# A nanobody against an Acidobacteriaceae helix-turn-helix domain protein

The starting design is a 113-residue nanobody (VHH) that sits on helices and neighbouring loops of a helix-turn-helix domain protein from Acidobacteriaceae.

Target sequence: MNLSSVGIPSNTNGQDASVNQSYSLPRDISSRFGRRLRELRQSRNLTQLAMAEQFGIDRSFISDVECGRKSISLPTLEVMALGFKLSLSDILRGI

Starting nanobody: DVQLQASGGGSVQAGGSLRLSCVASQNISDFLALGWYRQVPGSQRERVALINIASAKYAGSVEGRFTISRDNAKNSIYLQMNNLKPEDSAVYYCRAANLRIYWGQGTQVTVSS

This is the structural model for those sequences.
Amino acid sequence: MNLSSVGIPSNTNGQDASVNQSYSLPRDISSRFGRRLRELRQSRNLTQLAMAEQFGIDRSFISDVECGRKSISLPTLEVMALGFKLSLSDILRGI
Amino acid sequence: DVQLQASGGGSVQAGGSLRLSCVASQNISDFLALGWYRQVPGSQRERVALINIASAKYAGSVEGRFTISRDNAKNSIYLQMNNLKPEDSAVYYCRAANLRIYWGQGTQVTVSS
């Protein structure tokens, strides 16, 4: 993925007081997946510890991913999809 | 209910090797996580090795010396233990997990110096 063309925020003073701006940038993908993961886990009444024990994933990693602090590899995503009994497309729904 | 039968323990001199086996009563492909734990009397059971479809992970004290593997055709999980040390002496338990956690009976490993 070529992300070098993404603008660098070098000027925090770019807003004009005469312009009524109310939109913000979308959340990054790590934050969006983290929210999806938390929702999936909570909908199955799983604590982070229970999920860790059942899926074979460190609890601290689950916490970091849910908070958007860490990204996830495709093999780990597949473990989660299998554990939630979802396809890869379904686990990523809405993000 | 799931039954796990661990075997392969025994006595060995330091530097030796042992291979633990654990046979499950149902297809091990039905589990998300498979692992080996150990316990010394008076201590908590500690994780030694864990495997899922993404990776195998090891306790720092055994990394490079122990290898977890699985054989779906034989419904078996293995722990190859090389370069054994006296501090590896413990009762070893296999564990399988999906919605529930299942434990095998222990198998004793004793490493003499």
């Amino acid at each position: 993925m070529n992300l070098s063309s993404v603008g660098i925020p070098s000027n925090t003073n770019g807003q004009d007081a005469s312009v009524n701006q109310s939109y913000s940038l979308p959340r990054d993908i790590s934050s969006r997946f983290g929210r999806r993961l938390r929702e999936l886990r909570q909908s199955r009444n799983l604590t982070q510890l229970a999920m860790a024990e059942q899926f074979g994933i460190d609890r601290s990693f689950i916490s970091d991913v849910e908070c958007g602090r860490k990204s996830i590899s495709l093999p780990t995503l597949e473990v989660m999809a299998l554990g939630f009994k979802l396809s890869l497309s379904d686990i990523l729904r809405g993000i | 209910d799931v039954q796990l039968q661990a075997s392969g323990g025994g006595s060995v001199q330091a530097g030796g090797s042992l291979r633990l086996s654990c046979v499950a009563s149902q297809n091990i492909s039905d589990f998300l996580a498979l692992g080996w734990y150990r316990q010394v009397p008076g201590s908590q059971r500690e994780r030694v090795a864990l495997i899922n479809i993404a990776s195998a992970k090891y306790a720092g004290s055994v990394e490079g010396r122990f290898t977890i593997s699985r054989d779906n055709a034989k419904n078996s999980i293995y722990l190859q233990m090389n370069n054994l040390k006296p501090e590896d002496s413990a009762v070893y338990y296999c564990r399988a997990a999906n919605l529930r956690i299942y434990w095998g009976q222990g198998t004793q490993v004793t490493v003499s110096s």

Numbering runs sequentially along each chain and follows no antibody scheme. All structures here are computed, and their effects on binding are predicted rather than measured.

In CDR1, binder L32 rests against target F55, L82 and G83. In CDR2, binder N52 hydrogen-bonds to the backbone of target F55 and G56 and touches V79. Around it, binder L50 meets target G56, binder I53 meets target E78 and V79, and binder A54 meets target P75. Framework R47 forms a salt bridge with target D58, and CDR3 residue R95 hydrogen-bonds to the backbone of target E53.

## Trial 1: I53->P

Proline replaces binder I53, which lies against target E78 and V79. The variant ranks better than the starting design and becomes the parent, the design on which further substitutions are made. The proline keeps the V79 contact, and binder L32 now reaches that valine too. Proline restricts the backbone, so it may steady CDR2 in a suitable shape.

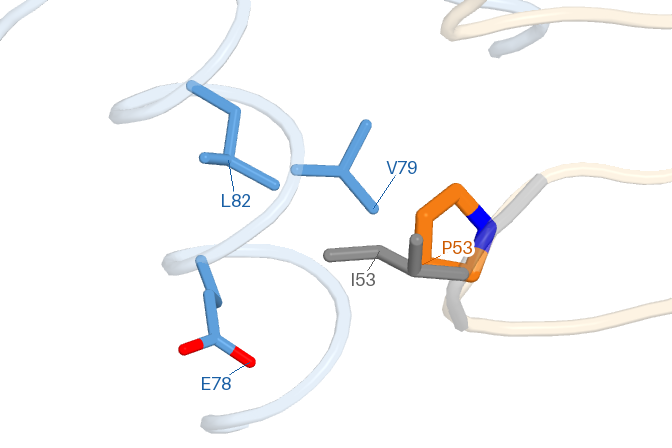
Binder I53->P, with the old side chain in gray, the new one in orange, and target E78, V79 and L82 in blue. In every panel, a dashed line is a polar contact in that particular model; the text counts only contacts that most of the models share.

## Trial 2: L32->Q

Binder L32, touching target F55, V79 and L82 in the parent, becomes glutamine. Binding is predicted to be severely impaired, and the parent stays. The model cannot place the variant reliably. A likely cause is that the amide gives up water without finding hydrogen-bond partners among these nonpolar side chains.

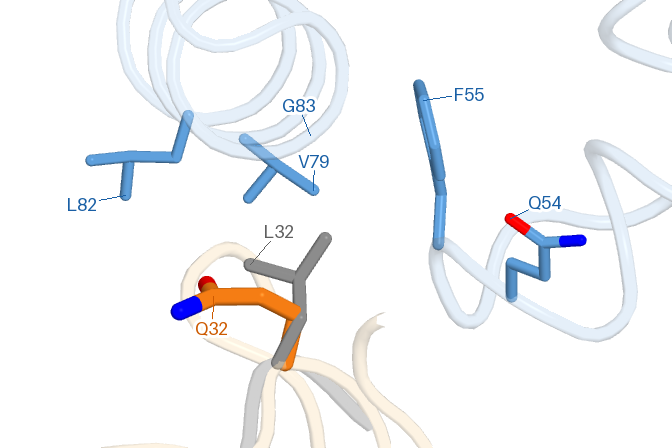
Binder L32->Q, laid onto the parent's pose, beside target F55, V79 and L82.

## Trial 3: A33->N

CDR1 residue A33, which only grazes target E53 through G56, changes to asparagine. This ranks worse and is dropped. The asparagine hydrogen-bonds to the backbone of target E53 and touches G56, while binder R95 trades its backbone bond to E53 for a salt bridge. Binder L32 loses target V79, and binder L50 loses target G56, suggesting that the larger residue makes its bond by displacing neighbours.

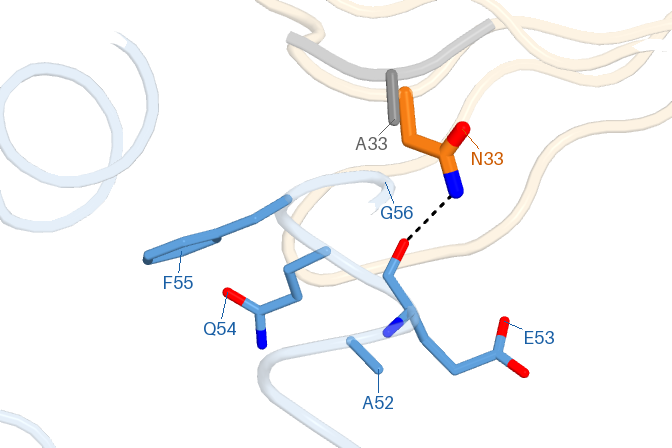
Binder A33->N beside target E53, Q54, F55 and G56.

## Trial 4: N52->V

Valine takes the place of binder N52, which bonds to the backbone of target F55 and G56 and touches V79. By the model, the variant is far less likely to bind, so asparagine stays. No dependable complex emerges. Valine's side chain cannot form hydrogen bonds, which probably leaves CDR2 without its anchor.

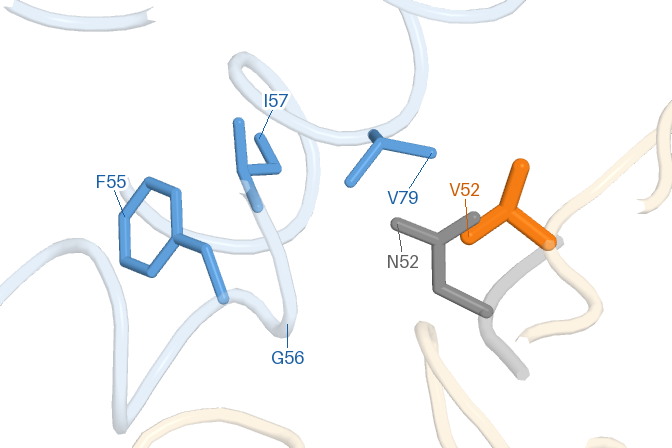
Binder N52->V with target F55, G56, I57 and V79.

## Trial 5: R95->F

Binder R95 lies along target E53 and hydrogen-bonds to its backbone; here it becomes phenylalanine. The result ranks far worse and is discarded. Its placement is uncertain, but the ring offers neither a positive charge nor a hydrogen-bond donor, plausibly a poor match for an acidic neighbour.

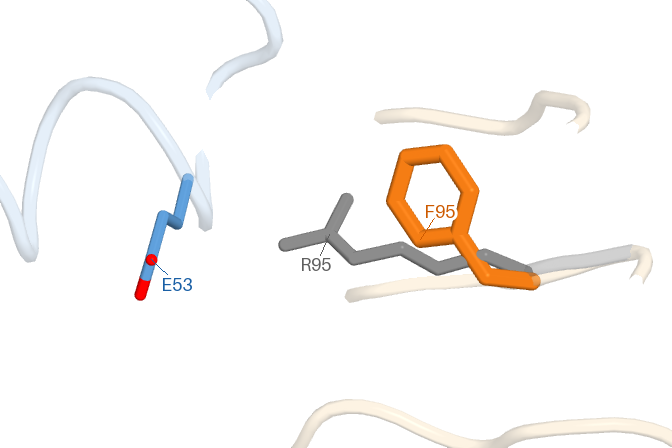
Binder R95->F, superimposed on the parent's pose, next to target E53.

## Trial 6: A97->P

CDR3 residue A97, in light contact with target E53 and Q54, becomes proline. Predicted binding is about unchanged, and the parent is retained. The proline settles against target E53 and binder N98 gains contact with target Q54. However, binder R47 loses its salt bridge to target D58, and binder R95 its bond to the target backbone. These gains and losses may cancel.

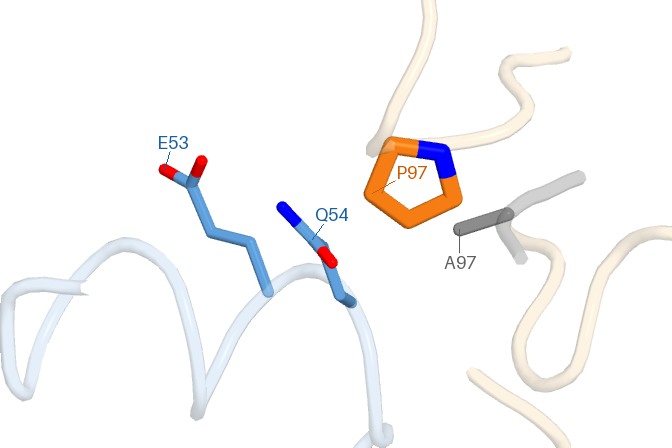
Binder A97->P with target E53 and Q54.

## Trial 7: N52->M

Methionine replaces binder N52, the CDR2 link to the backbone of target F55 and G56. The variant is expected to be a much weaker binder and is not kept. The model finds no trustworthy arrangement. Methionine is flexible where valine is branched, yet both lack the amide, which points to the lost hydrogen bonds.

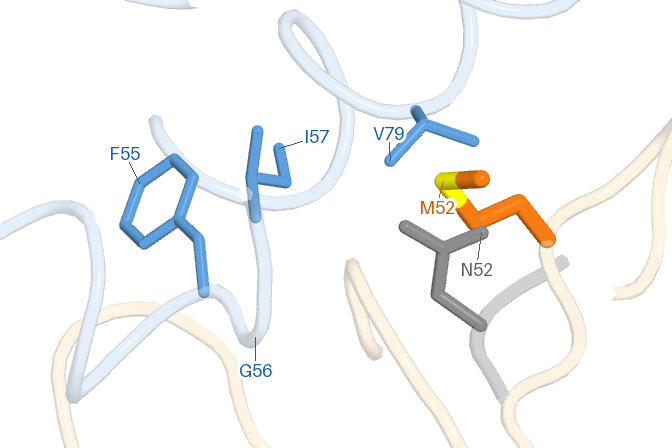
Binder N52->M near target F55, G56, I57 and V79.

## Trial 8: L32->E

Binder L32 changes to glutamate at its contact with target F55, V79 and L82. It ranks far worse, leaving the parent in place. There is no reliable pose to inspect, but burying a carboxylate is generally costly, and the result agrees with glutamine in suggesting that this patch disfavors polar groups.

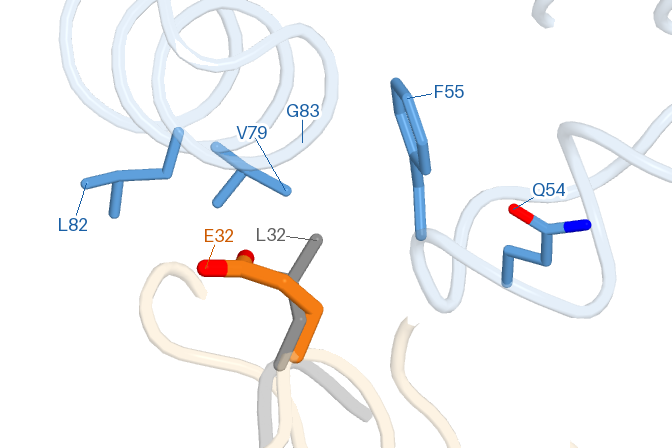
Binder L32->E, overlaid on the parent's pose, with target F55, V79 and L82.

## Trial 9: R95->K

Lysine stands in for binder R95, which touches target E53 and bonds to its backbone. The two designs rank about level, and arginine stays. Lysine only brushes the glutamate and lacks the backbone bond. Set beside the phenylalanine result, this suggests that positive charge matters more here than that particular bond.

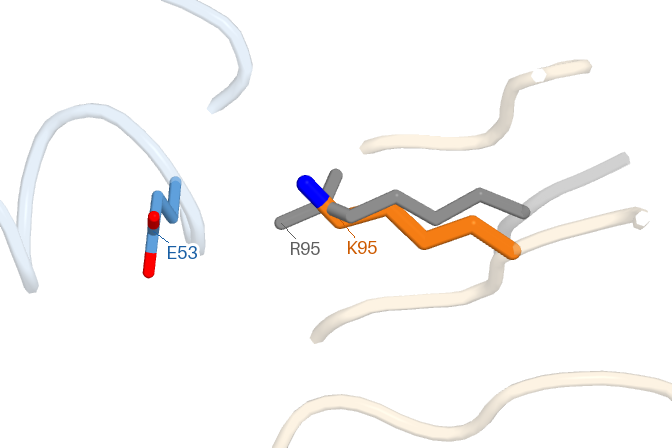
Binder R95->K beside target E53.

## Trial 10: L99->Y

CDR3 residue L99, resting against target K85, becomes tyrosine. The substitution is predicted to improve binding and joins I53->P in the new parent. The tyrosine makes only glancing contact with target Q54 and K85, so the contacts in this model do not explain the gain.

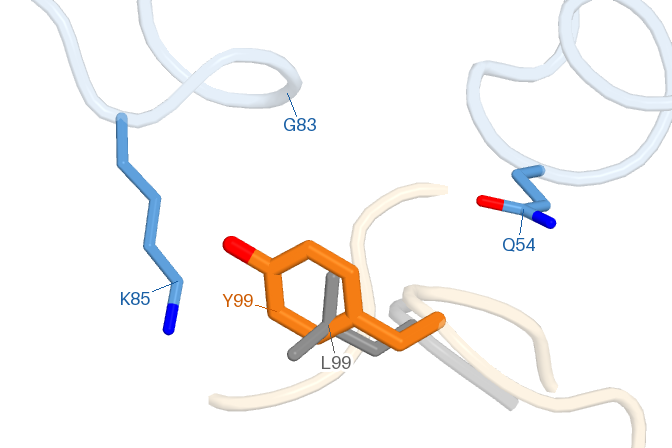
Binder L99->Y with target Q54, G83 and K85.

## Trial 11: A97->S

Serine adds a hydroxyl to binder A97, which skims target E53 and Q54. The model rates the variant less likely to bind, and alanine is kept. Serine hydrogen-bonds to the backbone of both target residues and lies against Q54, so the contacts alone do not account for the decline. The new bonds may fail to repay the cost of removing water from the hydroxyl.

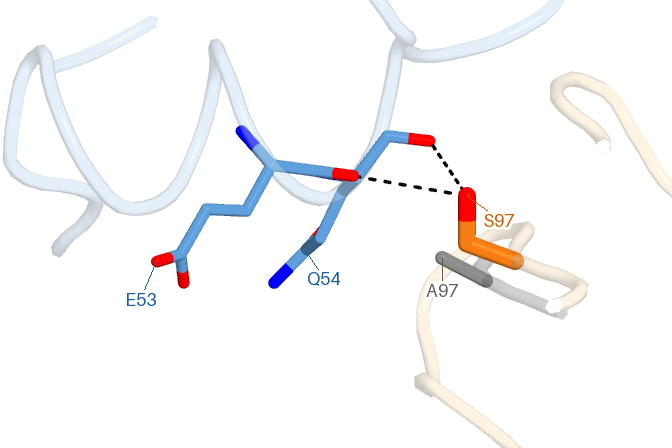
Binder A97->S next to target E53 and Q54.

## Trial 12: A33->L

Binder A33, just within reach of target E53 through G56, becomes leucine. This ranks far worse and is set aside. The complex cannot be modelled with confidence. Since polar asparagine and nonpolar leucine both rank below alanine, limited room is the likeliest explanation.

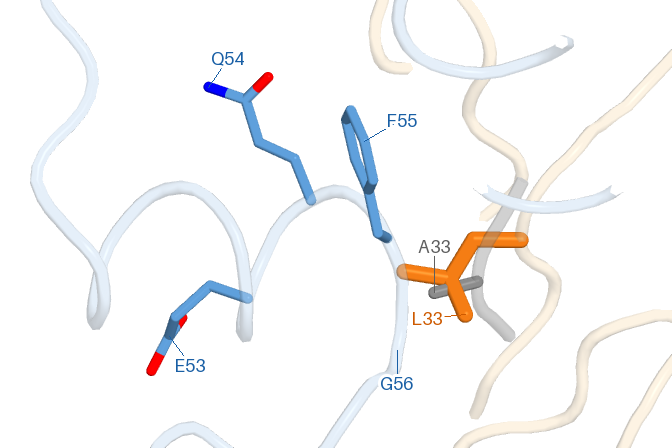
Binder A33->L with target E53, Q54, F55 and G56.

## Trial 13: L50->W

Tryptophan replaces CDR2 residue L50, which sits against target G56. A weaker binder is expected, so the parent stands. The ring still touches the glycine, but the parent's salt bridge between binder K57 and target D58 is lost. The added bulk may disturb that nearby pairing.

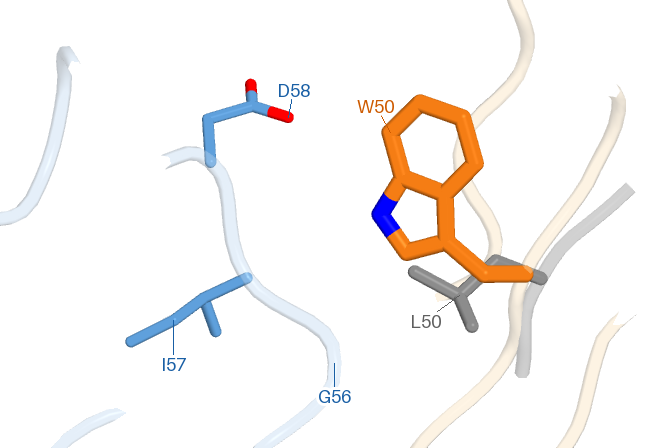
Binder L50->W beside target G56, I57 and D58.

## Trial 14: N52->T

Binder N52, with its bonds to the backbone of target F55 and G56, changes to threonine. Predicted binding falls sharply, and the substitution is rejected. No credible pose is found. Threonine can form hydrogen bonds, so polarity alone seems insufficient; the site probably needs the reach and geometry of asparagine's amide.

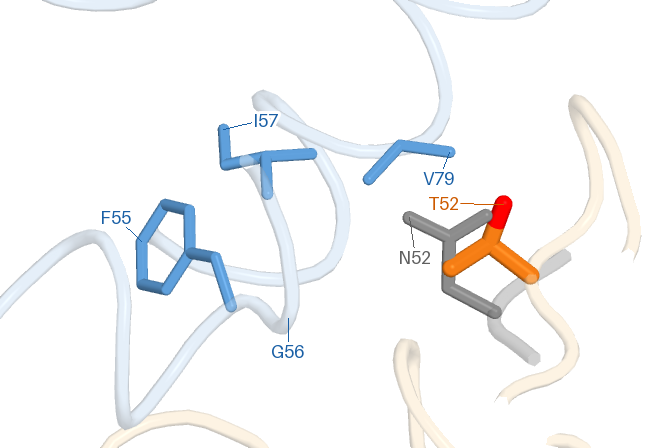
Binder N52->T with target F55, G56, I57 and V79.

## Trial 15: L32->E

Glutamate again replaces binder L32 against target F55, V79 and L82, now in the parent carrying L99->Y. Once more it ranks far worse and is dropped. The pose is again unresolved, and the CDR3 change apparently does not offset a charge on this nonpolar patch.

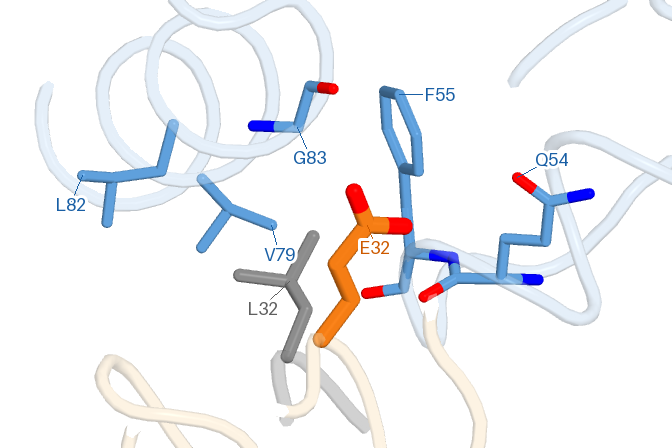
Binder L32->E, laid onto the parent's pose, near target F55, V79, L82 and G83.

## Trial 16: I101->L

CDR3 residue I101, in contact with target E53, becomes its isomer leucine. By the model, binding is about as likely as before, and isoleucine stays. Leucine makes only faint contact with the glutamate, which suggests that close packing between the two contributes little.

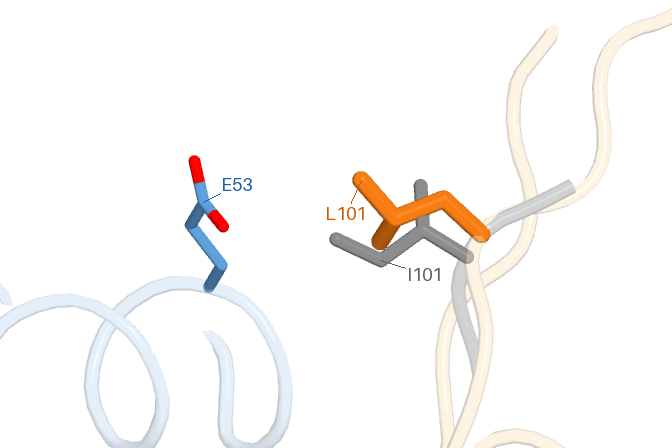
Binder I101->L beside target E53.

## Trial 17: L32->A

Alanine replaces binder L32 where it meets target F55, V79 and L82. The variant ranks far better and is carried forward. Alanine still touches the same residues, and binder A33 now rests on target F55. Framework Y37 gains a hydrogen bond to target E53, while binder R47 leaves target D58 to bond with the E53 backbone. The smaller side chain may let the nanobody sit closer while keeping the patch nonpolar, as glutamine and glutamate do not.

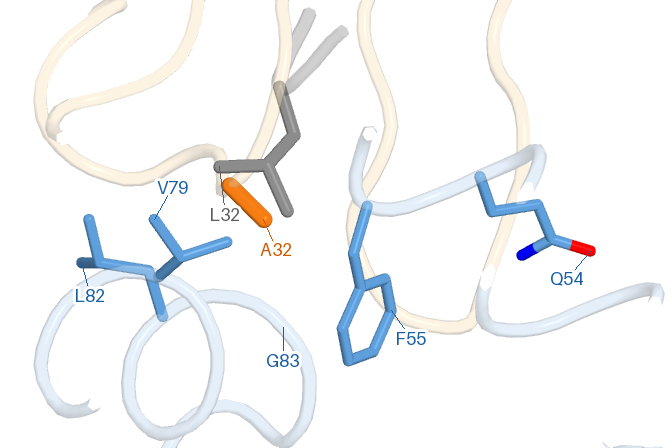
Binder L32->A with target Q54, F55, V79, L82 and G83.

## The design with L32->A/I53->P/L99->Y

The best design overall carries L32->A/I53->P/L99->Y. It ranks far better than the start, and its interface is predicted with confidence.

Final nanobody: DVQLQASGGGSVQAGGSLRLSCVASQNISDFAALGWYRQVPGSQRERVALINPASAKYAGSVEGRFTISRDNAKNSIYLQMNNLKPEDSAVYYCRAANYRIYWGQGTQVTVSS

In this complex, binder Y99 lies against target R44, F84 and K85, and its backbone hydrogen-bonds to target Q54 and G83. It is much more engaged than when first introduced, perhaps because L32->A changes how the nanobody sits.

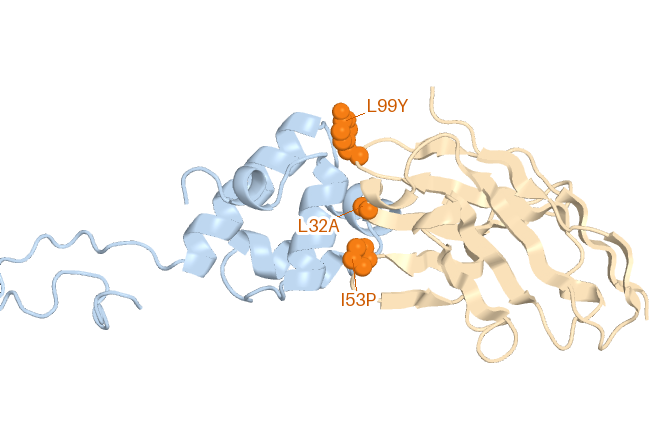
The whole final complex, with the target in pale blue, the binder in pale orange, and the side chains from L32->A/I53->P/L99->Y as orange spheres.

## What this target wants from a binder

The predictions favor a close fit around the target stretch from E53 to G56 and the nonpolar patch of F55, V79 and L82. Binder position 32 does best with a small nonpolar side chain, and position 33 with alanine. At binder position 52, only asparagine, bonded to the target backbone, serves among the residues tried. Proline is preferred to isoleucine at binder position 53, and tyrosine to leucine at 99.

Target E53 is the polar focus of the final model, with salt bridges to binder R47 and R95 and a hydrogen bond to binder Y37. The predictions favor a positive residue at binder position 95, either arginine or lysine; the framework partners are untested. Proline at binder position 97 and leucine at 101 are tolerated in earlier parents, without benefit.

On the binder, the predictions argue against polar or charged groups at 32, added bulk at 33 or 50, replacing the amide at 52, and phenylalanine at 95. They also caution against judging a substitution by its new hydrogen bonds, since A33->N and A97->S each bond to the target backbone and still rank worse.